Interviewer: The target is an RloB domain-containing protein from Bacteroidota, possibly a single domain of it: MMKKNEKLLNINVEPKLPQKKILSEQYKMVTELAKESEKVFWIIDFDNINKETRETKKGNKTPLQELKEFYDKTPDNTIIIINNPCLEFWFLLHYEPTLKYFATYADIKKELKKHLSDYEKTEKYFKNSRQDIYQHLKPNLATAINNAILTGSFDFKNTHKGLSEMHIVFNKLGLN

The starting antibody Fv, numbered sequentially along each chain, is: VH: EVQLVESGGGLVKPGGSLKLSCAASGFTSSLKKLSWVRQTPEKRLEWVAMIYSNGKTKYYPDSVKGRFTISRDNAKNTLYLQMSSLRSEDTAMYYCARNTQRDFFDYWGQGTLVTVSS VL: DIQMTQSPASQSASLGESVTITCLASQTILNLLAWYQQKPGKSPQLLIYATSNLFDGVPSRFSGSGSGTKFSFKISSLQAEDFVSYYCQQGYTNHITFGGGTKLEIK

The predicted pose of the binder on its target:
């Protein structure tokens, strides 16, 4: 049994601000990373998957069906983590509990800016803010974990529910 | 159709050894993490081993650690459990099961009975 | 290891009634709890994962709730096929553990 703590000392975390590639291209990237890493978290914003699933012609494979197939196909050291609508819901949970469904990024951004008034979804914001977003969020991590647990887990049969599975990341890393 | 089929159970004396097999069929992708779960005559469920698809990362509870060895042959889609130093409390129905990424069990075999008795 | 205390060990009920089964964890397991049904002579089958999510093909009369250390499983409007055994299971640690089980019997 390989000890988890020994591997956490060597974790290289590189967040990707834009998650613009289609699911199949993301899967390829994740699979390659899994060959070089002890653990990979595939963090997925659900809003585009949900929208494109509604827009898919009858008889064609939906992005939601593709996502379900990837749960079967991903390597064992890879864990799929869903945020509905997107990662900003996880940020919001640092400041308030909510189960509210936000259909779009724009909807959630409005609520998030009540707490992070200069927030922007750009690489410049995350690198050059007067105080990086990590310093804003860190004091409230335990609160966010508890709030996320209460939102539940992703359910393919109930996709109109605001949720964040980010608490699993901290559980699997031993940081909660 | 996805199936997990266990074999190799039987009657064994205390201190003896036995090797169980689980053949998988009908899967369109890799089998992922696999486990052995046993059910005692008292109907208690006990997880007894887990192995990752790499065939190397393995976990056991203290009750069987050092006595049981899980292994797999990915080319044959077969899972194994080598049991040694068997005790009467190892008497159980042994199931092969597949773990989800959250370590719930979404597929189960039908089981193979192991009886450890004098 | 995380001890899962399931109660009751057995329960009698009539068709159409509702029953609730409880599972207590010795420490928090977040929402990483599953419920299984086992029919006589068959292997366990997943009913509910992640506390409240119904597995594919599971009727809506089954439900789960709870968080942290206390979890509940409810069957509404009992059908004849529901009078079998049920188990909870935590997936929080690599040392996976099950509750002791509940046998549901028809009055």
């Amino acid at each position: 049994m390989m000890k988890k703590n020994e591997k956490l000392l060597n974790i290289n975390v590189e967040p990707k601000l834009p998650q613009k590639k289609i699911l199949s291209e993301q899967y390829k990237m994740v699979t390659e990373l899994a060959k070089e890493s002890e653990k990979v978290f595939w963090i997925i914003d659900f809003d585009n998957i949900n929208k494109e699933t509604r827009e898919t012609k009858k008889g064609n494979k939906t992005p939601l069906q593709e996502l379900k197939e990837f749960y079967d196909k991903t390597p064992d050291n890879t864990i799929i983590i869903i945020n509905n609508p997107c990662l900003e819901f996880w940020f919001l949970l640092h400041y308030e509990p909510t189960l509210k469904y936000f259909a779009t990024y724009a909807d959630i951004k409005k609520e998030l800016k009540k707490h992070l008034s200069d927030y922007e979804k750009t690489e410049k914001y995350f690198k050059n803010s007067r105080q990086d977003i990590y310093q804003h969020l860190k004091p409230n991590l335990a609160t966010a974990i508890n709030n996320a647990i209460l939102t539940g887990s992703f359910d393919f049969k109930n996709t109109h529910k605001g949720l964040s599975e980010m608490h699993i990341v901290f559980n699997k890393l031993g940081l909660n | 159709e996805v199936q997990l089929v266990e074999s190799g159970g039987g009657l064994v004396k205390p201190g003896g050894s036995l090797k169980l097999s689980c053949a998988a069929s009908g899967f369109t992708s890799s089998l992922k993490k696999l486990s052995w779960v046993r059910q005692t005559p008292e109907k208690r469920l006990e997880w007894v081993a887990m192995i990752y698809s790499n065939g190397k990362t393995k976990y056991y509870p203290d009750s069987v650690k050092g006595r049981f060895t899980i292994s797999r042959d990915n080319a044959k889609n077969t899972l194994y459990l080598q049991m040694s130093s068997l005790r009467s409390e190892d008497t159980a129905m042994y199931y092969c099961a597949r773990n989800t990424q959250r370590d719930f069990f979404d597929y189960w075999g039908q089981g193979t009975l192991v009886t450890v008795s004098s | 290891d995380i001890q899962m205390t399931q109660s009751p060990a057995s329960q009698s009920a009539s068709l159409g009634e509702s029953v609730t089964i409880t599972c207590l964890a010795s420490q928090t397991i977040l929402n990483l709890l599953a419920w299984y049904q086992q029919k006589p002579g068959k292997s366990p089958q997943l009913l509910i994962y992640a506390t409240s999510n119904l597995f594919d093909g599971v009727p809506s009369r089954f439900s789960g709730s709870g968080s942290g250390t206390k979890f509940s499983f409810k069957i509404s409007s009992l059908q004849a096929e529901d009078f079998v055994s049920y188990y909870c299971q935590q997936g929080y640690t690599n040392h996976i553990t099950f509750g002791g089980g509940t046998k549901l019997e028809i009055k």

Designer: All structures and binding effects here are model predictions, and experiments might show otherwise.

Interviewer: The first mutant takes VL aspartate 56 to tryptophan. What does the aspartate touch?

Designer: From CDR-L2, it forms salt bridges with the target's Lys68 and Lys157. The mutant is predicted to bind worse. Tryptophan finds no lasting contact, and VL Asn53 loses its hydrogen bonds to the target backbone. New bonds from VH apparently don't compensate, so the starting design remains the incumbent.

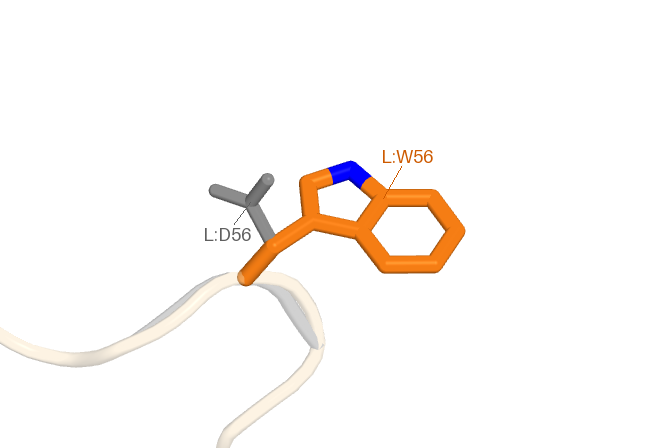
VL aspartate 56 to tryptophan, with the old binder laid onto the new pose and no target residue near enough to draw; close-ups show old side chains gray, new ones orange and target residues blue. Each close-up shows one of several predicted models, with close polar atoms joined by dashes; the discussion ignores those that don't recur across predictions.

Interviewer: What about VH arginine 98 to glycine?

Designer: This CDR-H3 arginine pairs with Asp72 on a target helix. Predicted binding is sharply reduced, and the model cannot place the antibody reliably. Glycine removes the salt bridge and may also loosen the loop.

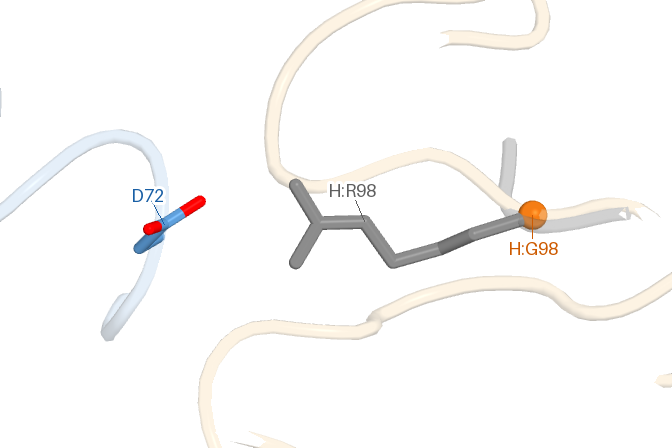
VH arginine 98 to glycine near target Asp72, with the mutant laid onto the earlier pose.

Interviewer: And VL leucine 54 to valine?

Designer: Leu54, in CDR-L2, hydrogen-bonds to target Lys157 through its backbone. Predicted binding is essentially unchanged, and the incumbent stays. Valine makes the same bond, which presumably depends little on the side chain.

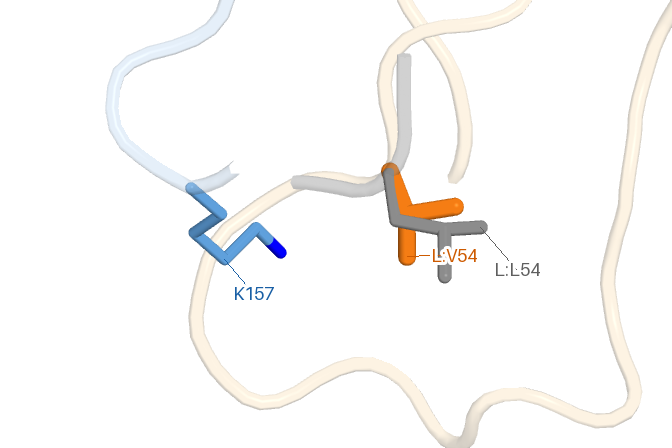
VL leucine 54 to valine, with target Lys157.

Interviewer: How does VL tyrosine 49 to phenylalanine fare?

Designer: This framework residue only grazes the target's Phe154 and Asp155. The mutant is predicted to bind worse, with no dependable binding orientation. Such faint contacts don't explain that, though the missing hydroxyl might support neighbouring CDR-L2.

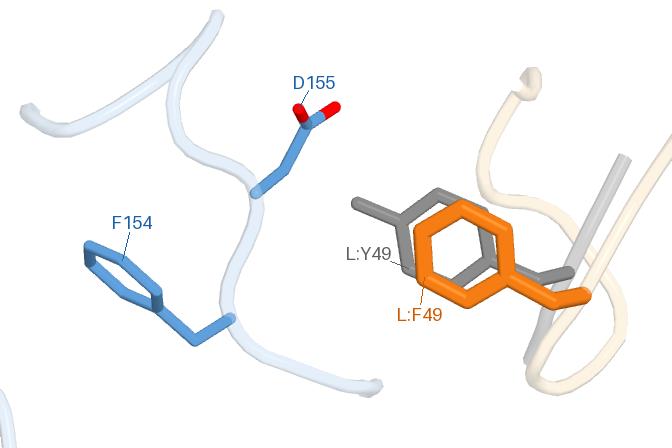
VL tyrosine 49 to phenylalanine, with target Phe154 and Asp155.

Interviewer: Next is VL threonine 93 to aspartate.

Designer: Thr93 sits in CDR-L3 without any stable contact with the target. Predicted binding is improved, making this mutant the incumbent. Aspartate has no stable contact either, so the reason is unclear. A longer-range attraction to the lysine-rich target is one possibility.

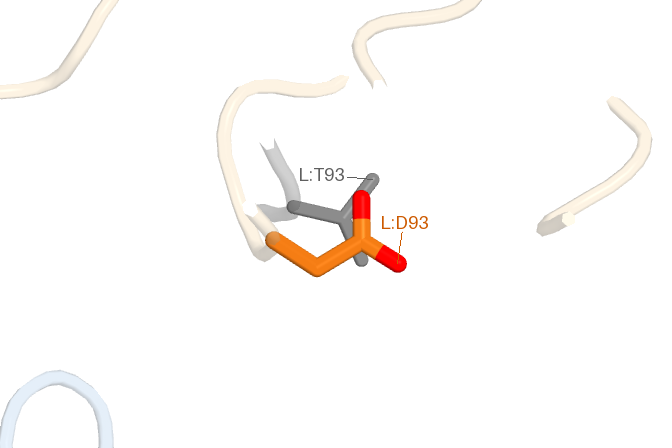
VL threonine 93 to aspartate, with no target residue near enough to draw.

Interviewer: Suppose we combine VH serine 53 to histidine with VH arginine 102 to tryptophan.

Designer: Ser53, in CDR-H2, hydrogen-bonds to target Asp76 through both backbone and side chain. Arg102, in CDR-H3, bonds to the backbone of target Ile80, pairs with Glu165 and rests against Ile168. The pair is predicted to bind much worse, and no convincing complex emerges. Either ring might fit poorly, but I can't separate their effects.

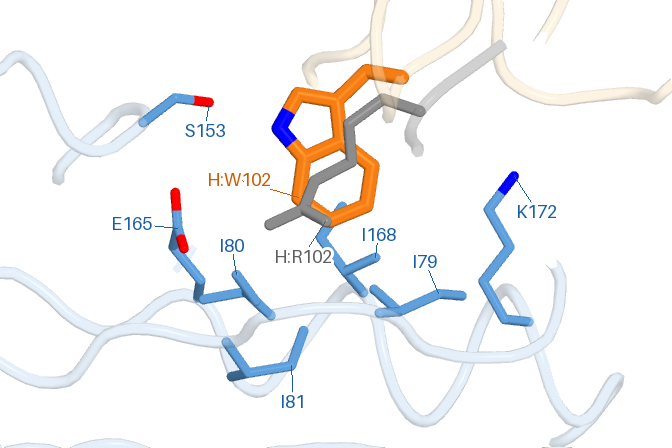
VH arginine 102 to tryptophan, with target Ile79, Ile80, Ile81, Ser153, Glu165, Ile168 and Lys172.

Interviewer: What happens with VL glycine 91 to tyrosine?

Designer: Gly91, in CDR-L3, just brushes target Lys172. Predicted binding is reduced. The tyrosine adds little contact, and VH Lys32 actually gains a salt bridge with target Asp72, so the contacts leave the loss unexplained. Perhaps the loop has little room for a ring.

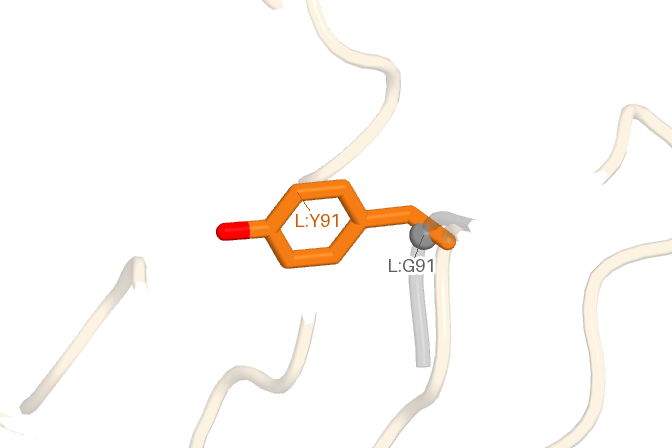
VL glycine 91 to tyrosine, with no target residue near enough to draw.

Interviewer: Now VH arginine 98 to leucine, together with VL asparagine 53 to glycine?

Designer: Arg98 holds that salt bridge to target Asp72. Asn53, in CDR-L2, hydrogen-bonds to the backbone of target Ser153 and Phe154 and lies against Asp155. This mutant is predicted to bind far worse, and its placement is unreliable. Neither replacement has a polar side chain. The earlier glycine mutant suggests that losing Arg98 could be enough, so the cost of losing Asn53 is unknown.

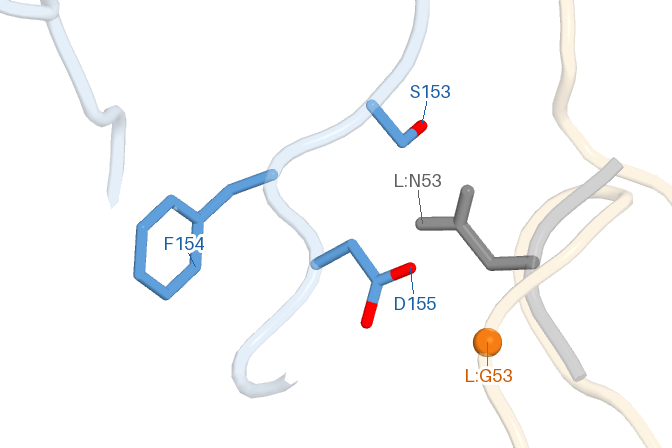
VL asparagine 53 to glycine, with target Ser153, Phe154 and Asp155.

Interviewer: And VL aspartate 56 to tyrosine?

Designer: In the incumbent, Asp56 pairs with target Lys68. The mutant is predicted to bind worse. Like tryptophan, tyrosine settles on no target residue, which suggests that this site needs the negative charge.

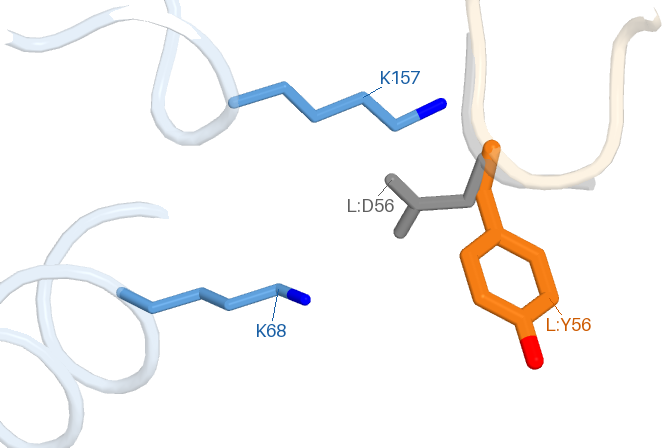
VL aspartate 56 to tyrosine, with target Lys68 and Lys157.

Interviewer: What of VH glycine 55 to glutamate plus VL tyrosine 92 to leucine?

Designer: Gly55, in CDR-H2, has no persistent target contact. Tyr92, in CDR-L3, leans on target Asn171 and bonds to it through its backbone. Together the mutations are predicted to bind better, and both join Asp93 in the new incumbent. Glutamate stays clear of the target and leucine only skims Asn171, so the contacts account for neither the gain nor which mutation supplies it.

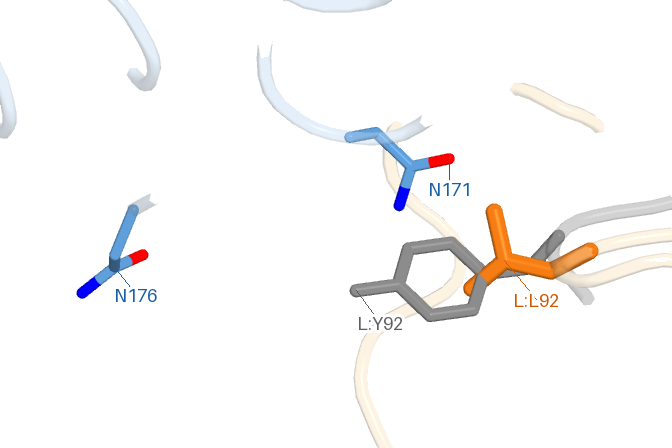
VL tyrosine 92 to leucine, with target Asn171 and Asn176.

Interviewer: How about VH arginine 102 to tyrosine?

Designer: The arginine reaches the target's Ile80 backbone, Glu165 and Ile168. Predicted binding holds about level, so the incumbent keeps arginine. Tyrosine gives up the polar bonds but still covers Ile168. VH Gln101 gains packing against target Tyr71 and Ile79, and VL Leu32 against Ile168, while some contacts elsewhere slip. Nonpolar contact may be offsetting the lost salt bridge.

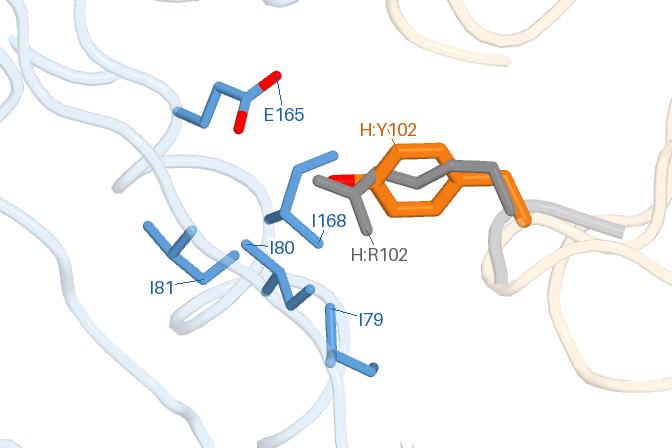
VH arginine 102 to tyrosine, with target Ile79, Ile80, Ile81, Glu165 and Ile168.

Interviewer: Take VH tyrosine 52 to aspartate with VL alanine 50 to leucine.

Designer: Tyr52, in CDR-H2, rests against target Asp76, and Ala50, in CDR-L2, hardly reaches target Ser153. Predicted binding is greatly reduced. The new aspartate puts a negative charge beside Asp76, where repulsion is likely. Leucine presses against Ser153, and VL Asn53 loses its bond to that residue's backbone. Either mutation could be responsible.

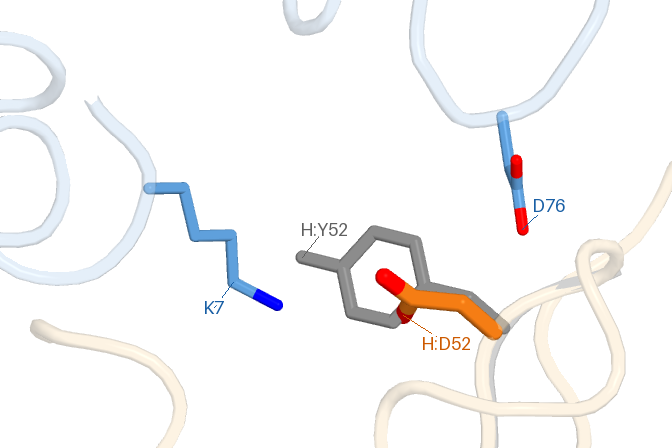
VH tyrosine 52 to aspartate, with target Lys7 and Asp76.

Interviewer: And VL phenylalanine 55 to tyrosine?

Designer: Phe55, in CDR-L2, offers a backbone hydrogen bond to target Lys157. There is no appreciable change in predicted binding, and the incumbent stands. Tyrosine keeps only a glancing contact with Lys157, so that bond may contribute little.

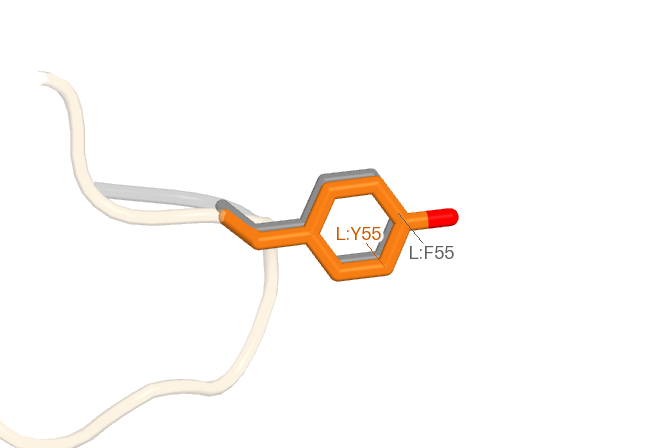
VL phenylalanine 55 to tyrosine, with no target residue near enough to draw.

Interviewer: What about VL leucine 30 to phenylalanine alongside VL aspartate 56 to phenylalanine?

Designer: Leu30, in CDR-L1, nestles against the target's helical residues Ile149, His167 and Asn171, while Asp56 pairs with Lys68. The mutant is predicted to bind much worse. Phe30 keeps Ile149 and Asn171 but loses His167, and Phe56 makes no sustained contact. Losing the aspartate probably hurts again, and a rigid ring at 30 may add to it.

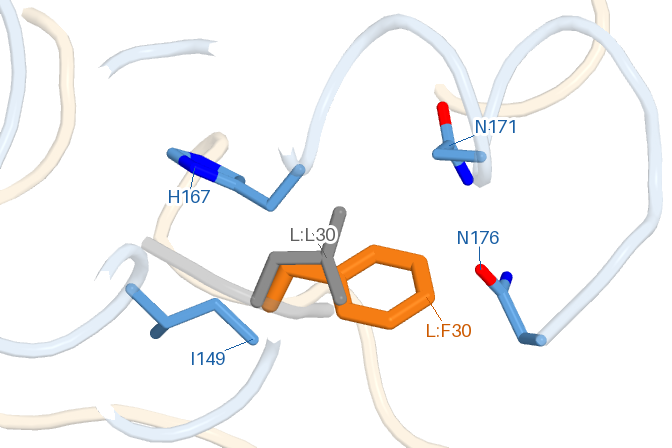
VL leucine 30 to phenylalanine, with target Ile149, His167, Asn171 and Asn176.

Interviewer: Then VH tyrosine 52 to lysine with VL leucine 30 to methionine?

Designer: Tyr52 lies against target Asp76, and Leu30 against Ile149, His167 and Asn171. Predicted binding is improved, and the incumbent takes both mutations. Flexible methionine preserves leucine's contacts. Lysine scarcely meets Asp76, though its charge may suit that neighbourhood. VH Thr28 now packs against target Asp72 and Lys73, and VH Gln101 against Tyr71, while VH Lys32 loses a bond to the Asp72 backbone. Neither mutation can be credited alone.

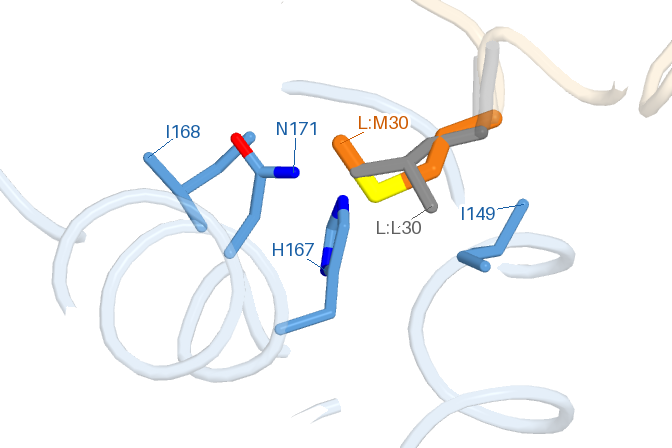
VL leucine 30 to methionine, with target Ile149, His167, Ile168 and Asn171.

Interviewer: How do VH leucine 31 to threonine and VL leucine 32 to tyrosine do together?

Designer: Leu31, in CDR-H1, makes a backbone-to-backbone hydrogen bond with target Asp76, and Leu32, in CDR-L1, sits against target Ile168. The pair is predicted to bind worse. Threonine keeps the bond, but tyrosine only grazes Ile168, Asn171 and Lys172. VH Thr28 loses its packing, VH Gln101 no longer packs against Ile80, and VH Lys52 comes near the like-charged target Lys39. The interface seems to shift, through either mutation or both.

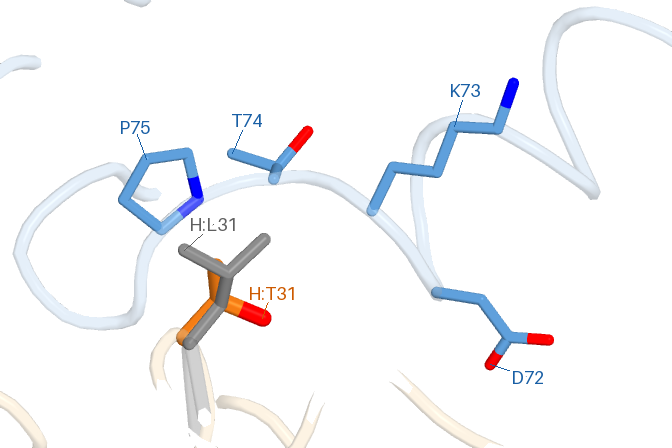
VH leucine 31 to threonine, with target Asp72, Lys73, Thr74 and Pro75.

Interviewer: And VH arginine 102 to tyrosine combined with VL asparagine 94 to aspartate?

Designer: Arg102 still engages target Ile80, Glu165 and Ile168, while Asn94, in CDR-L3, has no regular partner on the target. Predicted binding is about the same, so neither mutation is kept. Tyrosine lies against Ile79 and Ile168, again plausibly trading polar bonds for packing. Asp94 stays out of contact, and the extra negative charge brings no evident benefit.

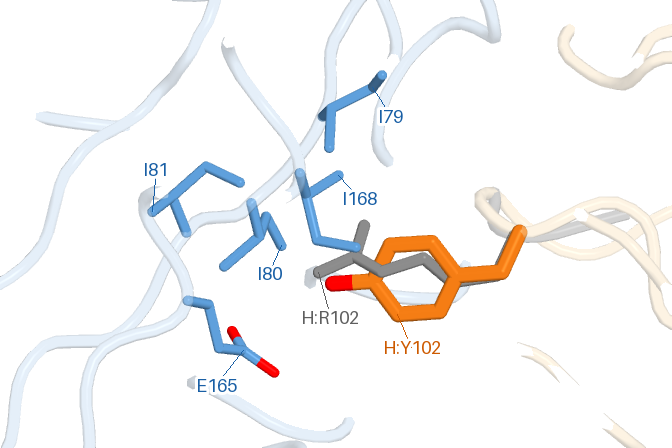
VH arginine 102 to tyrosine, with target Ile79, Ile80, Ile81, Glu165 and Ile168.

Interviewer: Which design comes out best overall?

Designer: The incumbent, carrying VH Lys52 and Glu55 with VL Met30, Leu92 and Asp93. It is predicted to bind far better than the start, with a confidently modelled interface. Its sequence is: VH: EVQLVESGGGLVKPGGSLKLSCAASGFTSSLKKLSWVRQTPEKRLEWVAMIKSNEKTKYYPDSVKGRFTISRDNAKNTLYLQMSSLRSEDTAMYYCARNTQRDFFDYWGQGTLVTVSS VL: DIQMTQSPASQSASLGESVTITCLASQTIMNLLAWYQQKPGKSPQLLIYATSNLFDGVPSRFSGSGSGTKFSFKISSLQAEDFVSYYCQQGLDNHITFGGGTKLEIK

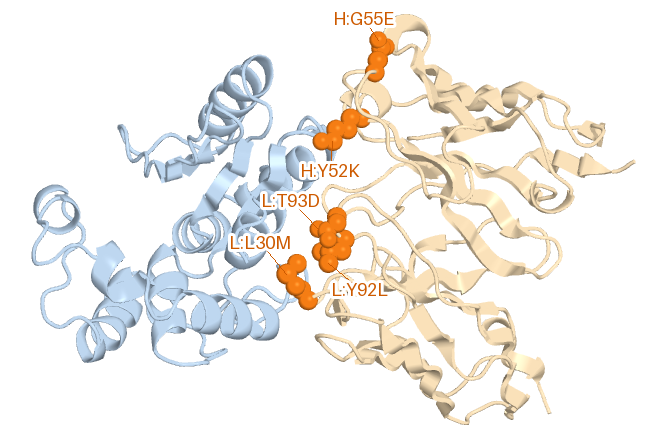
The whole final complex, with the target pale blue, the binder pale orange and side chains that differ from the start as orange spheres.

Interviewer: So what does this target want from a binder?

Designer: The predictions favor complementary charges along the helix carrying Lys68 and Asp72: aspartate at VL 56 for the former and arginine at VH 98 for the latter. VH Thr28 and Lys32 add polar contacts around Asp72. Target Asp76 takes hydrogen bonds from the CDR-H1 backbone and VH Ser53, and lysine appears more welcome than aspartate at nearby VH 52.

On the target's strand, VH Gln101 packs against Ile79 and Ile80 and bonds to the backbone, though it is never varied. VH 102 accepts arginine or tyrosine, both covering Ile168. For the helical patch of Ile149, His167 and Ile168, the predictions lean toward aliphatic side chains, with methionine or leucine at VL 30 and leucine at VL 32. VL Asn31 and Asn53 supply hydrogen bonds to the target loop around Ser153.

The modelled results argue against removing Arg98, placing an aromatic at VL 56 or tyrosine at VL 91, and dropping the hydroxyl of VL Tyr49. Rings at VL 30 and 32 also look risky, although those appear only in paired mutations. Finally, positions at the margins deserve attention: Asp93 improves predicted binding without any lasting contact with the target.